A binder for this site has to solve a problem of mixed chemistry. The surface puts basic and acidic side chains close together, with exposed leucines and a tyrosine nearby. Covering it means taking water away from charged groups, and that cost has to be repaid with well-placed partners.

The target is a 2EXR domain-containing protein from Leotiomycetes, possibly just one domain of it: MFTVFPNLPSELRIKIWQQACYPRTVTLTYTSSTSSFTSSTPPPTLLSVTHESRDEALRIYTLSFGTTSQSPRTYFNPLLDTLYLPRHQEMGYDETLRDFRQLVQDPTGLLNQVRYVAIDHVNVDVKRPWESYNKAVFLRSFKHLDEIALILNADGTGAGDISPLSPTKTTQVKKASQGKLIFEELLIDPERLLKIWYYFRQSFMIEERVLEDVCRDSGREYEAFELPTVRILAKGFEDVAAANAFANGLKAGNHMQAALDMMRS

The starting binder is a nanobody of 115 residues: QVQLQESGGGLVQPGGSLRLSCAASGSDISNYRVGWYRQPPGKQREWVATIKPSGKTTYADSVKGRFAISRDNAKNTVYLQMNDLKPEDTAVYYCNASSRKSVSWGQGTQVTVSS

The predicted pose of the binder on its target:
Amino acid sequence: MFTVFPNLPSELRIKIWQQACYPRTVTLTYTSSTSSFTSSTPPPTLLSVTHESRDEALRIYTLSFGTTSQSPRTYFNPLLDTLYLPRHQEMGYDETLRDFRQLVQDPTGLLNQVRYVAIDHVNVDVKRPWESYNKAVFLRSFKHLDEIALILNADGTGAGDISPLSPTKTTQVKKASQGKLIFEELLIDPERLLKIWYYFRQSFMIEERVLEDVCRDSGREYEAFELPTVRILAKGFEDVAAANAFANGLKAGNHMQAALDMMRS
Amino acid sequence: QVQLQESGGGLVQPGGSLRLSCAASGSDISNYRVGWYRQPPGKQREWVATIKPSGKTTYADSVKGRFAISRDNAKNTVYLQMNDLKPEDTAVYYCNASSRKSVSWGQGTQVTVSS
Repeated sequence: MFTVFPNLPSELRIKIWQQACYPRTVTLTYTSSTSSFTSSTPPPTLLSVTHESRDEALRIYTLSFGTTSQSPRTYFNPLLDTLYLPRHQEMGYDETLRDFRQLVQDPTGLLNQVRYVAIDHVNVDVKRPWESYNKAVFLRSFKHLDEIALILNADGTGAGDISPLSPTKTTQVKKASQGKLIFEELLIDPERLLKIWYYFRQSFMIEERVLEDVCRDSGREYEAFELPTVRILAKGFEDVAAANAFANGLKAGNHMQAALDMMRS
Repeated sequence: QVQLQESGGGLVQPGGSLRLSCAASGSDISNYRVGWYRQPPGKQREWVATIKPSGKTTYADSVKGRFAISRDNAKNTVYLQMNDLKPEDTAVYYCNASSRKSVSWGQGTQVTVSS
């Protein structure tokens, strides 16, 4: 490919650039003192390879998540990228999550195109007040989601019930791996996955009923929000050898796949 | 692996109508989220309309009520019916088909709205 690439017709080169735009997890954090969203996720590499690759990347990735105080700084592909807002350990999800739609300037209508969102799971006994409400309001910022990922944190911050079914190197995330953030299929007890999934759906339904009542009492129209597919994933960092070992373990575990399939229904 | 080809563009007077087609090959289009996008002269590509595998449709505010996206599974084709066309609708129109892992784009078809 490298030796023949410049000689390809431009239509084929463009298709190659388009295929190089892989799904990313884009981590977004709000800072109150600057009234701005920032991301620790590196910008897409296609922006810096050639002029042609940058031109194509700019058609795919949109500078996003600006506020009234800060122009947008984060490249995001709403077709493939997952938007991830991490939980503060001791403070949880606060009212800035509830206020996300009001804080973000969205002149291109990007939020209506976002397909994949990730938020941290938290056990009931460590959940902060209003956290479920703030999550529900936040999710309503995205009218056309295909998937919500509930992220279990292996270091125990709110994730409580993470126990790997196999003690491989990829399941030991206490020692932070340096690399690209990814979300992985879990090797944990299927009953625990079902409890997490069920708890989330029930909590969401309760908060939606509250919102519907508030809308009715104030004379506002309640717009129903259809909950998309909910997946339960673990936070991890890309490591080629570890990723291969983890994938091979999942293929050997047919019972794990059956439980995951049930959660997708 | 899905391949897409747009057709149906052309020159039309303001107030006119066109129907764009996005014909798919290599895979069943009903398994994909299919979108229409347009790139006006000198501007960035912008979203127009989407149809999900479920059949649910959504539209950008600028085209709501004038454009309708639909799917014919037997012909493996997605359509964009464009009514009450305005000069600001002049653009190259693209379709895409997307899954969790990848997106495939068509080549584009020119729509020009001019008196």

Every structure and outcome here is computed: a predicted interface score decides each comparison, and nothing is measured in an assay. Numbering runs sequentially along each chain, without an antibody scheme.

At the start, the binder's R33 in CDR1 and K52 in CDR2 both form salt bridges with target D146. CDR3 lies across target L79, L80, R115, Y116 and E147, while framework W47 rests on target Q113. Each round edits the nanobody and compares the result with the best design so far, the incumbent.

## Round 1: positions 99 and 102

We begin in CDR3 with S99->H and S102->G. The variant is inferior by the score. Both serines only graze target L80, with S99 also brushing Y116, yet the edited binder has no reliable pose. Such light contacts explain little. Histidine adds bulk and glycine adds flexibility, and either might unsettle the loop. We keep the starting design.

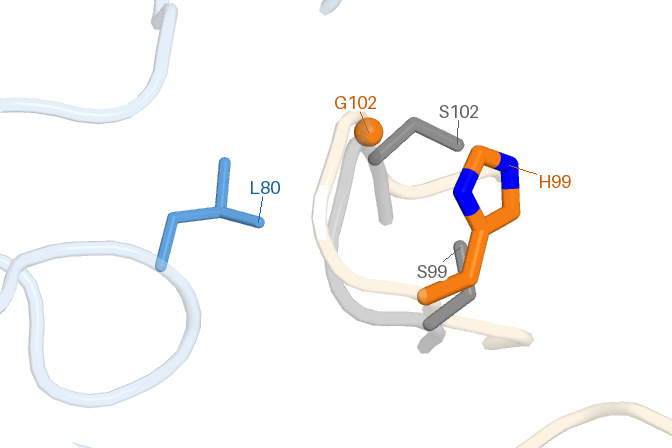
S99->H and S102->G near target L80, with old side chains gray, new ones orange and target residues blue. Each close-up shows one of several predicted models, with close polar atoms joined by dashes; the text follows the consensus of the predictions, so the two can differ.

## Round 2: positions 52 and 100

Next come K52->P and R100->I, and by the score the result is far inferior. Besides pairing with target D146, K52 hydrogen-bonds to the L145 backbone. R100, in CDR3, pairs with target E147, lies against Y116, and hydrogen-bonds to T82 and the L80 backbone. Neither new side chain can offer a charge or a hydrogen bond, which plausibly explains why the model cannot place the binder with confidence.

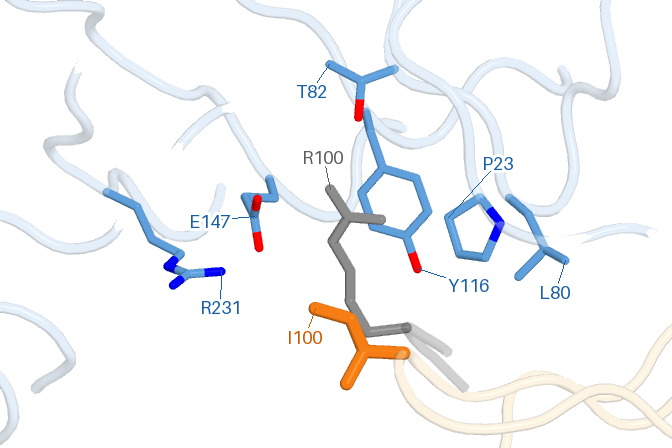
R100->I, overlaid on the incumbent's pose, with target L80, T82, Y116 and E147.

## Round 3: positions 56 and 98

K56->Y in CDR2 and S98->R in CDR3 give a design far inferior by the score. K56 has only a glancing contact with target E226, whereas S98 hydrogen-bonds to target R115. No convincing pose remains. An arginine at 98 would bring a long, positive side chain up to another one, a likely problem, though the tyrosine may contribute.

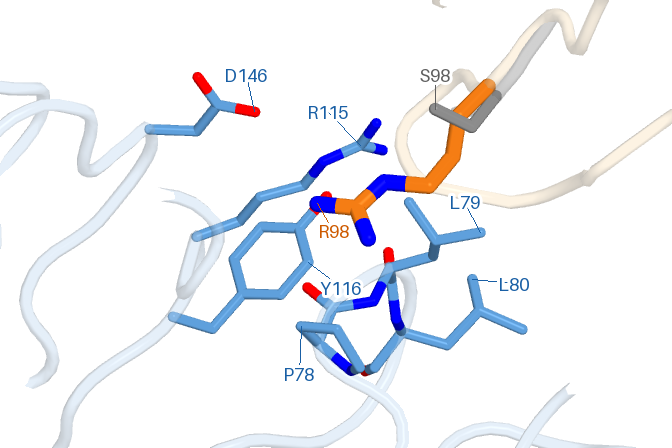
S98->R, overlaid on the incumbent's pose, with target L79, R115 and Y116.

## Round 4: positions 100 and 101

Now we pair R100->N with K101->F in CDR3. The score rates this far inferior. K101 merely skims target P23 and L80, so the more obvious loss is R100. Asparagine can hydrogen-bond, but it is short and neutral and cannot replace the salt bridge to target E147. The binder's placement becomes uncertain.

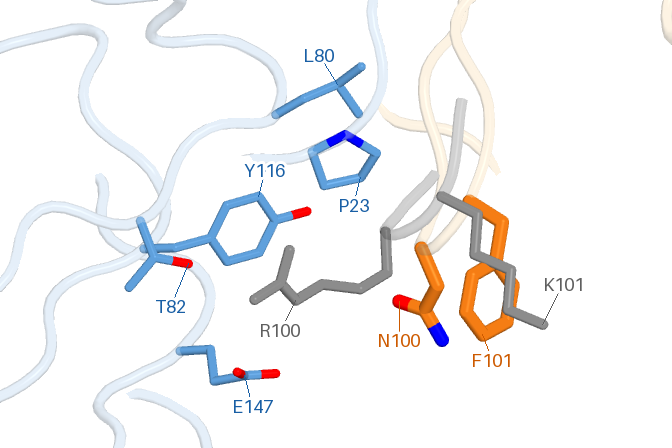
R100->N and K101->F, overlaid on the incumbent's pose, with target P23, L80, Y116 and E147.

## Round 5: positions 100 and 101 again

With R100->L beside the same K101->F, the design is again far inferior by the score. Leucine could in principle lie against target Y116, but it offers E147 nothing, and no dependable pose emerges. This round and the previous one share the phenylalanine, so we cannot pin either result on position 100 alone.

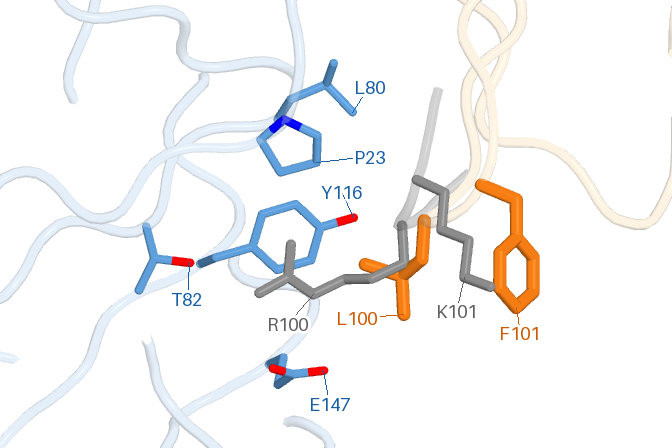
R100->L and K101->F, overlaid on the incumbent's pose, with target L80, Y116 and E147.

## Round 6: positions 52 and 102

K52->E together with S102->A proves inferior by the score. The alanine is a small change at the fringe of target L80. The glutamate, however, puts an acid where lysine pairs with target D146. Losing that pair is the likelier reason the pose becomes unreliable. The starting design is still the incumbent.

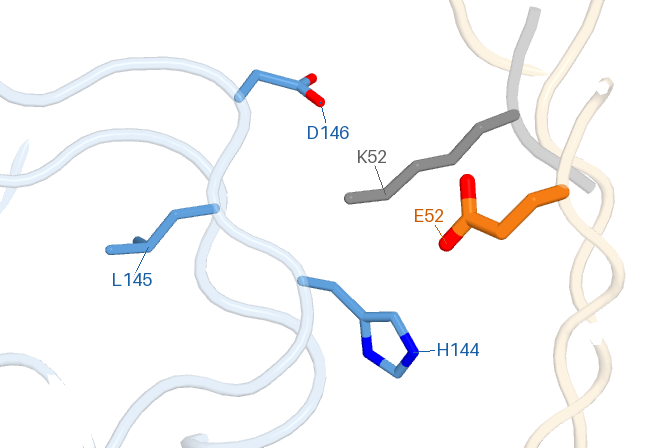
K52->E beside target H144, L145 and D146.

## Round 7: positions 58 and 99

The edits are T58->F in CDR2 and S99->D in CDR3. By the score, this design is far superior. Phenylalanine sits against target H144 as threonine did, but offers a broad aromatic face. Aspartate keeps the light contacts with target L80 and Y116 and now also grazes R115, where a negative charge may be welcome. Elsewhere, binder K56 gains a salt bridge to target E226.

We cannot divide the credit, and both edits enter the new incumbent. In its model, K52 also lies against target H144 and bonds to its backbone, while R100 keeps E147 and Y116 without its earlier hydrogen bonds.

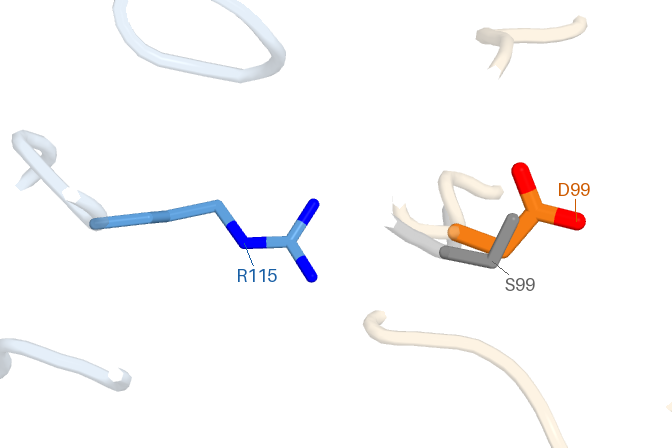
S99->D beside target R115.

## Round 8: positions 52 and 104

On this new background, K52->Y with S104->L is far inferior by the score. Tyrosine hydrogen-bonds to target R115 and D146, but gives up the salt bridge and the backbone bonds to H144 and L145. In CDR3, leucine loses serine's faint contact with target Q19.

The neighbors rearrange too. Binder R33 trades its bond to the H144 backbone for bonds to Y116 and the L79 backbone, S98 lets go of R115, and W105 meets L79. The new contacts apparently do not make up for the old.

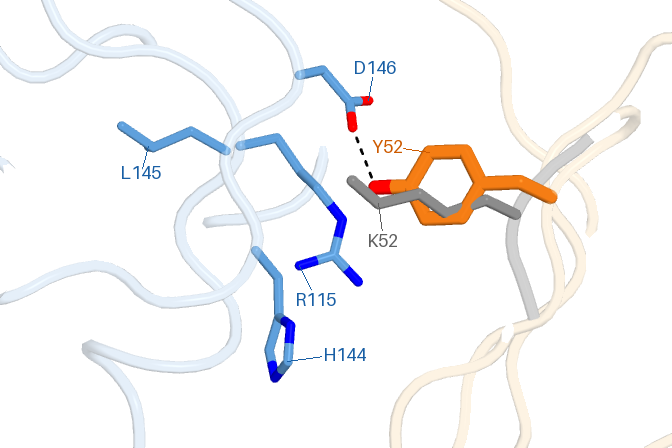
K52->Y with target R115, H144, L145 and D146.

## Round 9: positions 33 and 52

R33->I and K52->L produce a variant that the score finds far inferior. R33 lies along target R115 despite their like charges, bonds to the H144 backbone and shares D146 with K52. Two hydrocarbon side chains would leave that aspartate without either salt bridge, a reasonable explanation for the lack of a credible pose.

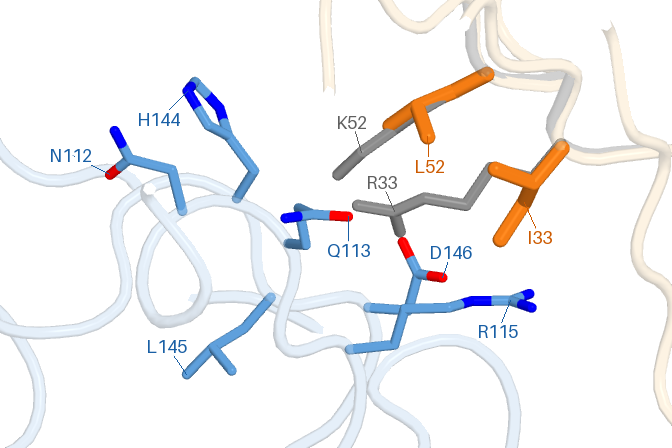
R33->I and K52->L, overlaid on the incumbent's pose, with target R115, H144 and D146.

## Round 10: positions 100 and 103

Back in CDR3, we try R100->W and V103->M. The pair is far inferior by the score. Tryptophan might cover target Y116, but cannot balance the charge of E147. Methionine is longer than the valine resting on target L79 and L80, and could crowd them. The model settles on no trustworthy arrangement, so both explanations remain open.

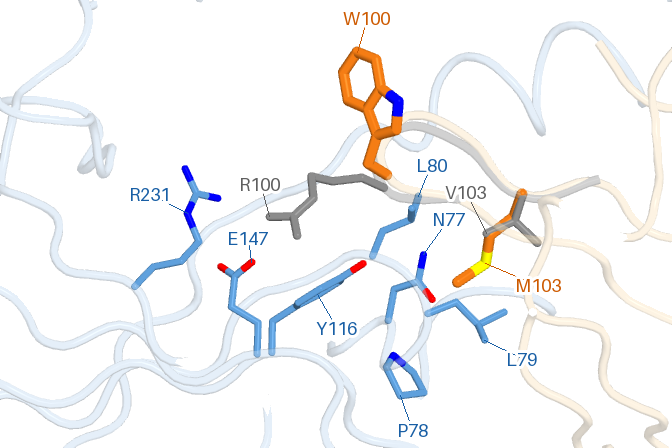
R100->W and V103->M, overlaid on the incumbent's pose, with target L79, L80, Y116 and E147.

## Round 11: positions 96 and 98

What about N96->R with S98->R? Far inferior, by the score. In CDR3, N96 just brushes target L79, and S98 bonds to target R115. Two arginines would add bulk and positive charge beside a leucine and a basic residue. As in round 3, a design with arginine at 98 has no clear pose.

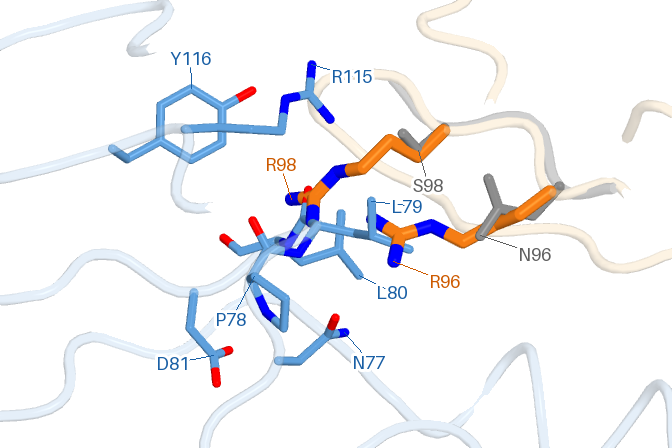
N96->R and S98->R, overlaid on the incumbent's pose, with target L79, L80 and R115.

## Round 12: positions 98 and 100

S98->D and R100->A also come out far inferior by the score. Aspartate looks like a sensible partner for target R115, but alanine strips away the reach to E147 and Y116, and the binder cannot be placed reliably. That loss could mask any benefit, so we learn little about an acid at 98.

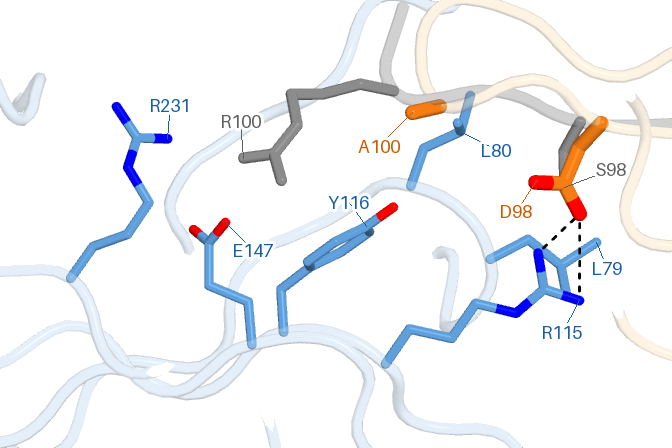
S98->D and R100->A with target R115, Y116 and E147.

## Round 13: positions 58 and 101

Here we have two conservative edits, F58->Y and K101->R. The score judges the design far inferior. Tyrosine still lies on target H144, arginine still skims target P23 and L80, and binder W105 gains contact with L79. These contacts do not explain the drop. The added hydroxyl may be hard to accommodate, but that is conjecture.

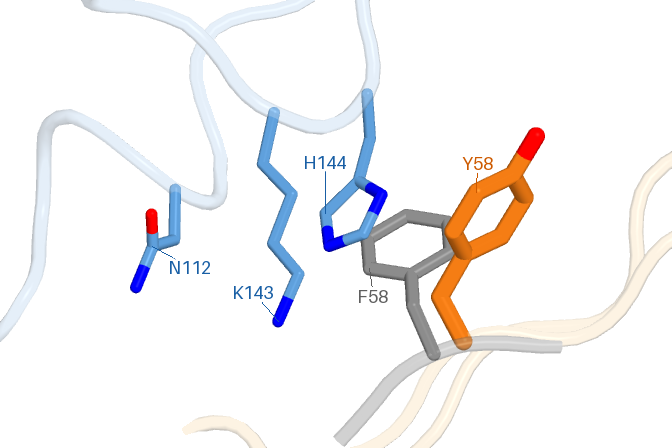
F58->Y with target N112, K143 and H144.

## Round 14: positions 102 and 103

S102->R and V103->A, neighbors in CDR3, yield a design superior by the score. Arginine only grazes target Q19 and L80, as serine did, and alanine keeps valine's contact with L79 and L80. Around them, binder N96 and W105 now rest on L79. Perhaps the smaller side chain lets the loop settle closer, though neither edit is isolated and W105 has made this contact in inferior designs too. We carry both edits forward.

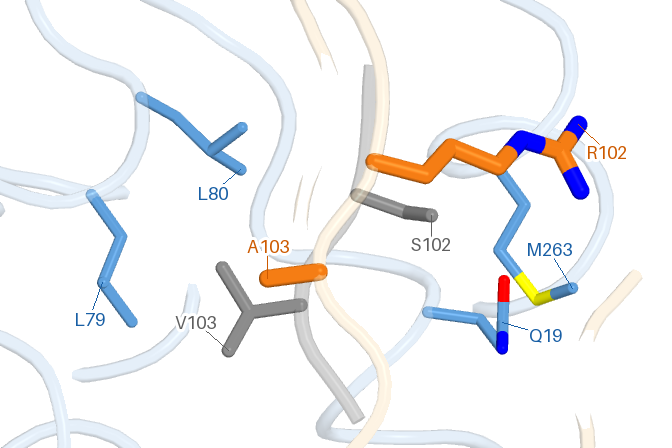
S102->R and V103->A with target Q19, L79 and L80.

## Round 15: positions 58 and 100

Combining F58->Y with R100->L leaves us far inferior by the score. The ring against target H144 gains a hydroxyl, target E147 loses its partner, and no secure pose is found. Each edit has already appeared in an inferior design, so either or both could be responsible.

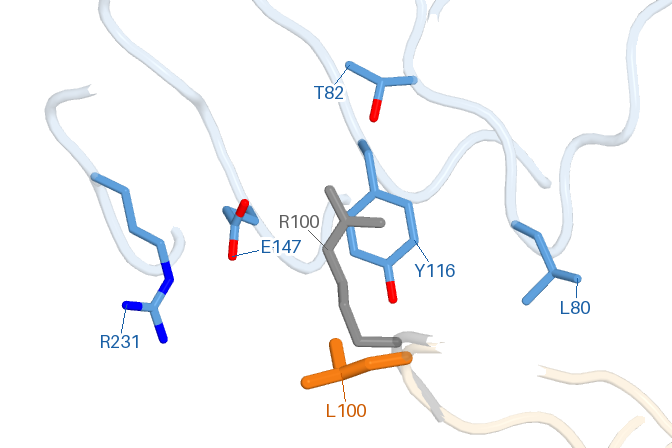
R100->L with target L80, Y116, E147 and R231.

## Round 16: positions 34 and 98

We turn to V34->A in CDR1 and S98->A in CDR3. This variant is superior by the score. Position 34 makes no lasting target contact before or after, so any effect is presumably indirect. Alanine 98 gives up the hydrogen bond to target R115 and sits against L79, while the backbone of binder D99 takes over bonding to R115. The loop seems to gain a nonpolar contact while keeping the arginine satisfied. Both edits join the incumbent.

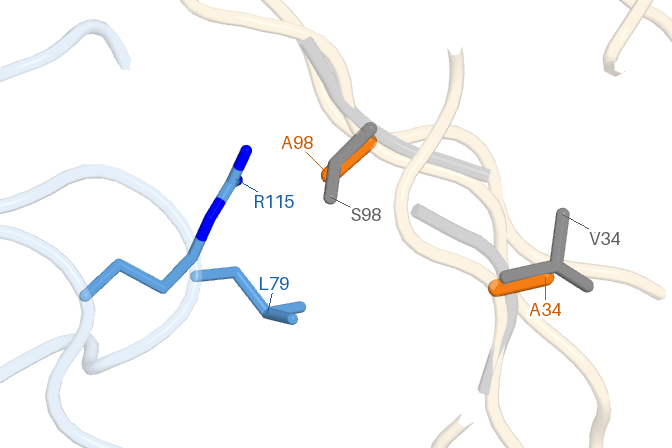
V34->A and S98->A with target L79 and R115.

## Round 17: positions 52 and 58

K52->I and F58->W, both in CDR2, are far inferior by the score. Tryptophan stays on target H144 and adds a hydrogen bond to it. Binder Y37 meets target Q113, and K56 pairs with E226, a bridge that comes and goes between models. Isoleucine, though, makes no stable target contact, and losing lysine's hold on H144, L145 and D146 probably outweighs those gains. The incumbent stands.

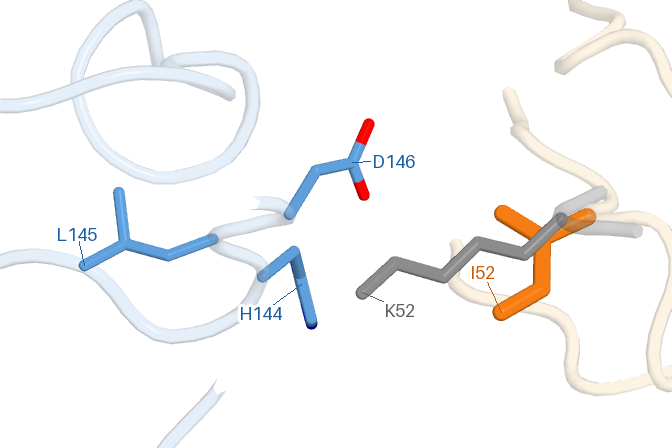
K52->I beside target H144, L145 and D146.

## What this target wants

The best design is the one from round 16, carrying V34->A, T58->F, S98->A, S99->D, S102->R and V103->A. It is far superior to the start by the score, and its predicted interface is confident.

Its sequence is: QVQLQESGGGLVQPGGSLRLSCAASGSDISNYRAGWYRQPPGKQREWVATIKPSGKTFYADSVKGRFAISRDNAKNTVYLQMNDLKPEDTAVYYCNAADRKRASWGQGTQVTVSS

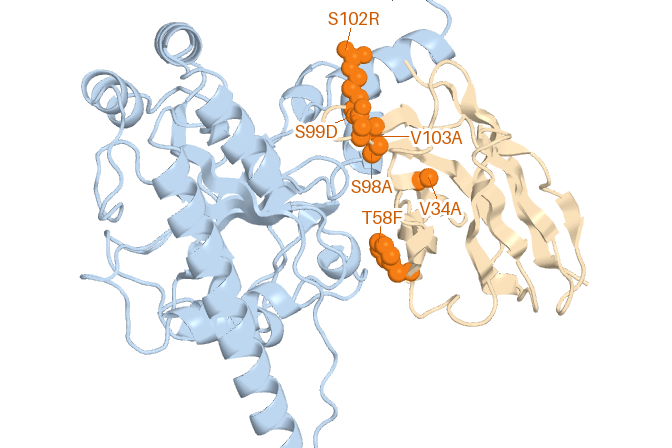
The whole final complex, with the target pale blue, the binder pale orange and side chains that differ from the start as orange spheres.

The predictions favor long, positive side chains facing the target's acids: binder R33 and K52 at D146 and the nearby backbone, and R100 at E147 and Y116. Every design that replaces one of them is inferior, although each also carries a second edit.

Against target L79 and L80, they favor compact nonpolar contact, with binder A98 on L79 and A103 on both, supported by N96 and W105. They favor phenylalanine at 58 against target H144, and aspartate at 99, whose backbone bonds to target R115. The framework completes the modelled interface, with W47 on target N112 and Q113, Q3 bonded to K15, and R45 against R59.

The changes to avoid, on these predictions, are neutral or acidic replacements for the three basic anchors, arginine at 98, and tyrosine or tryptophan at 58, bearing in mind that none is tested alone.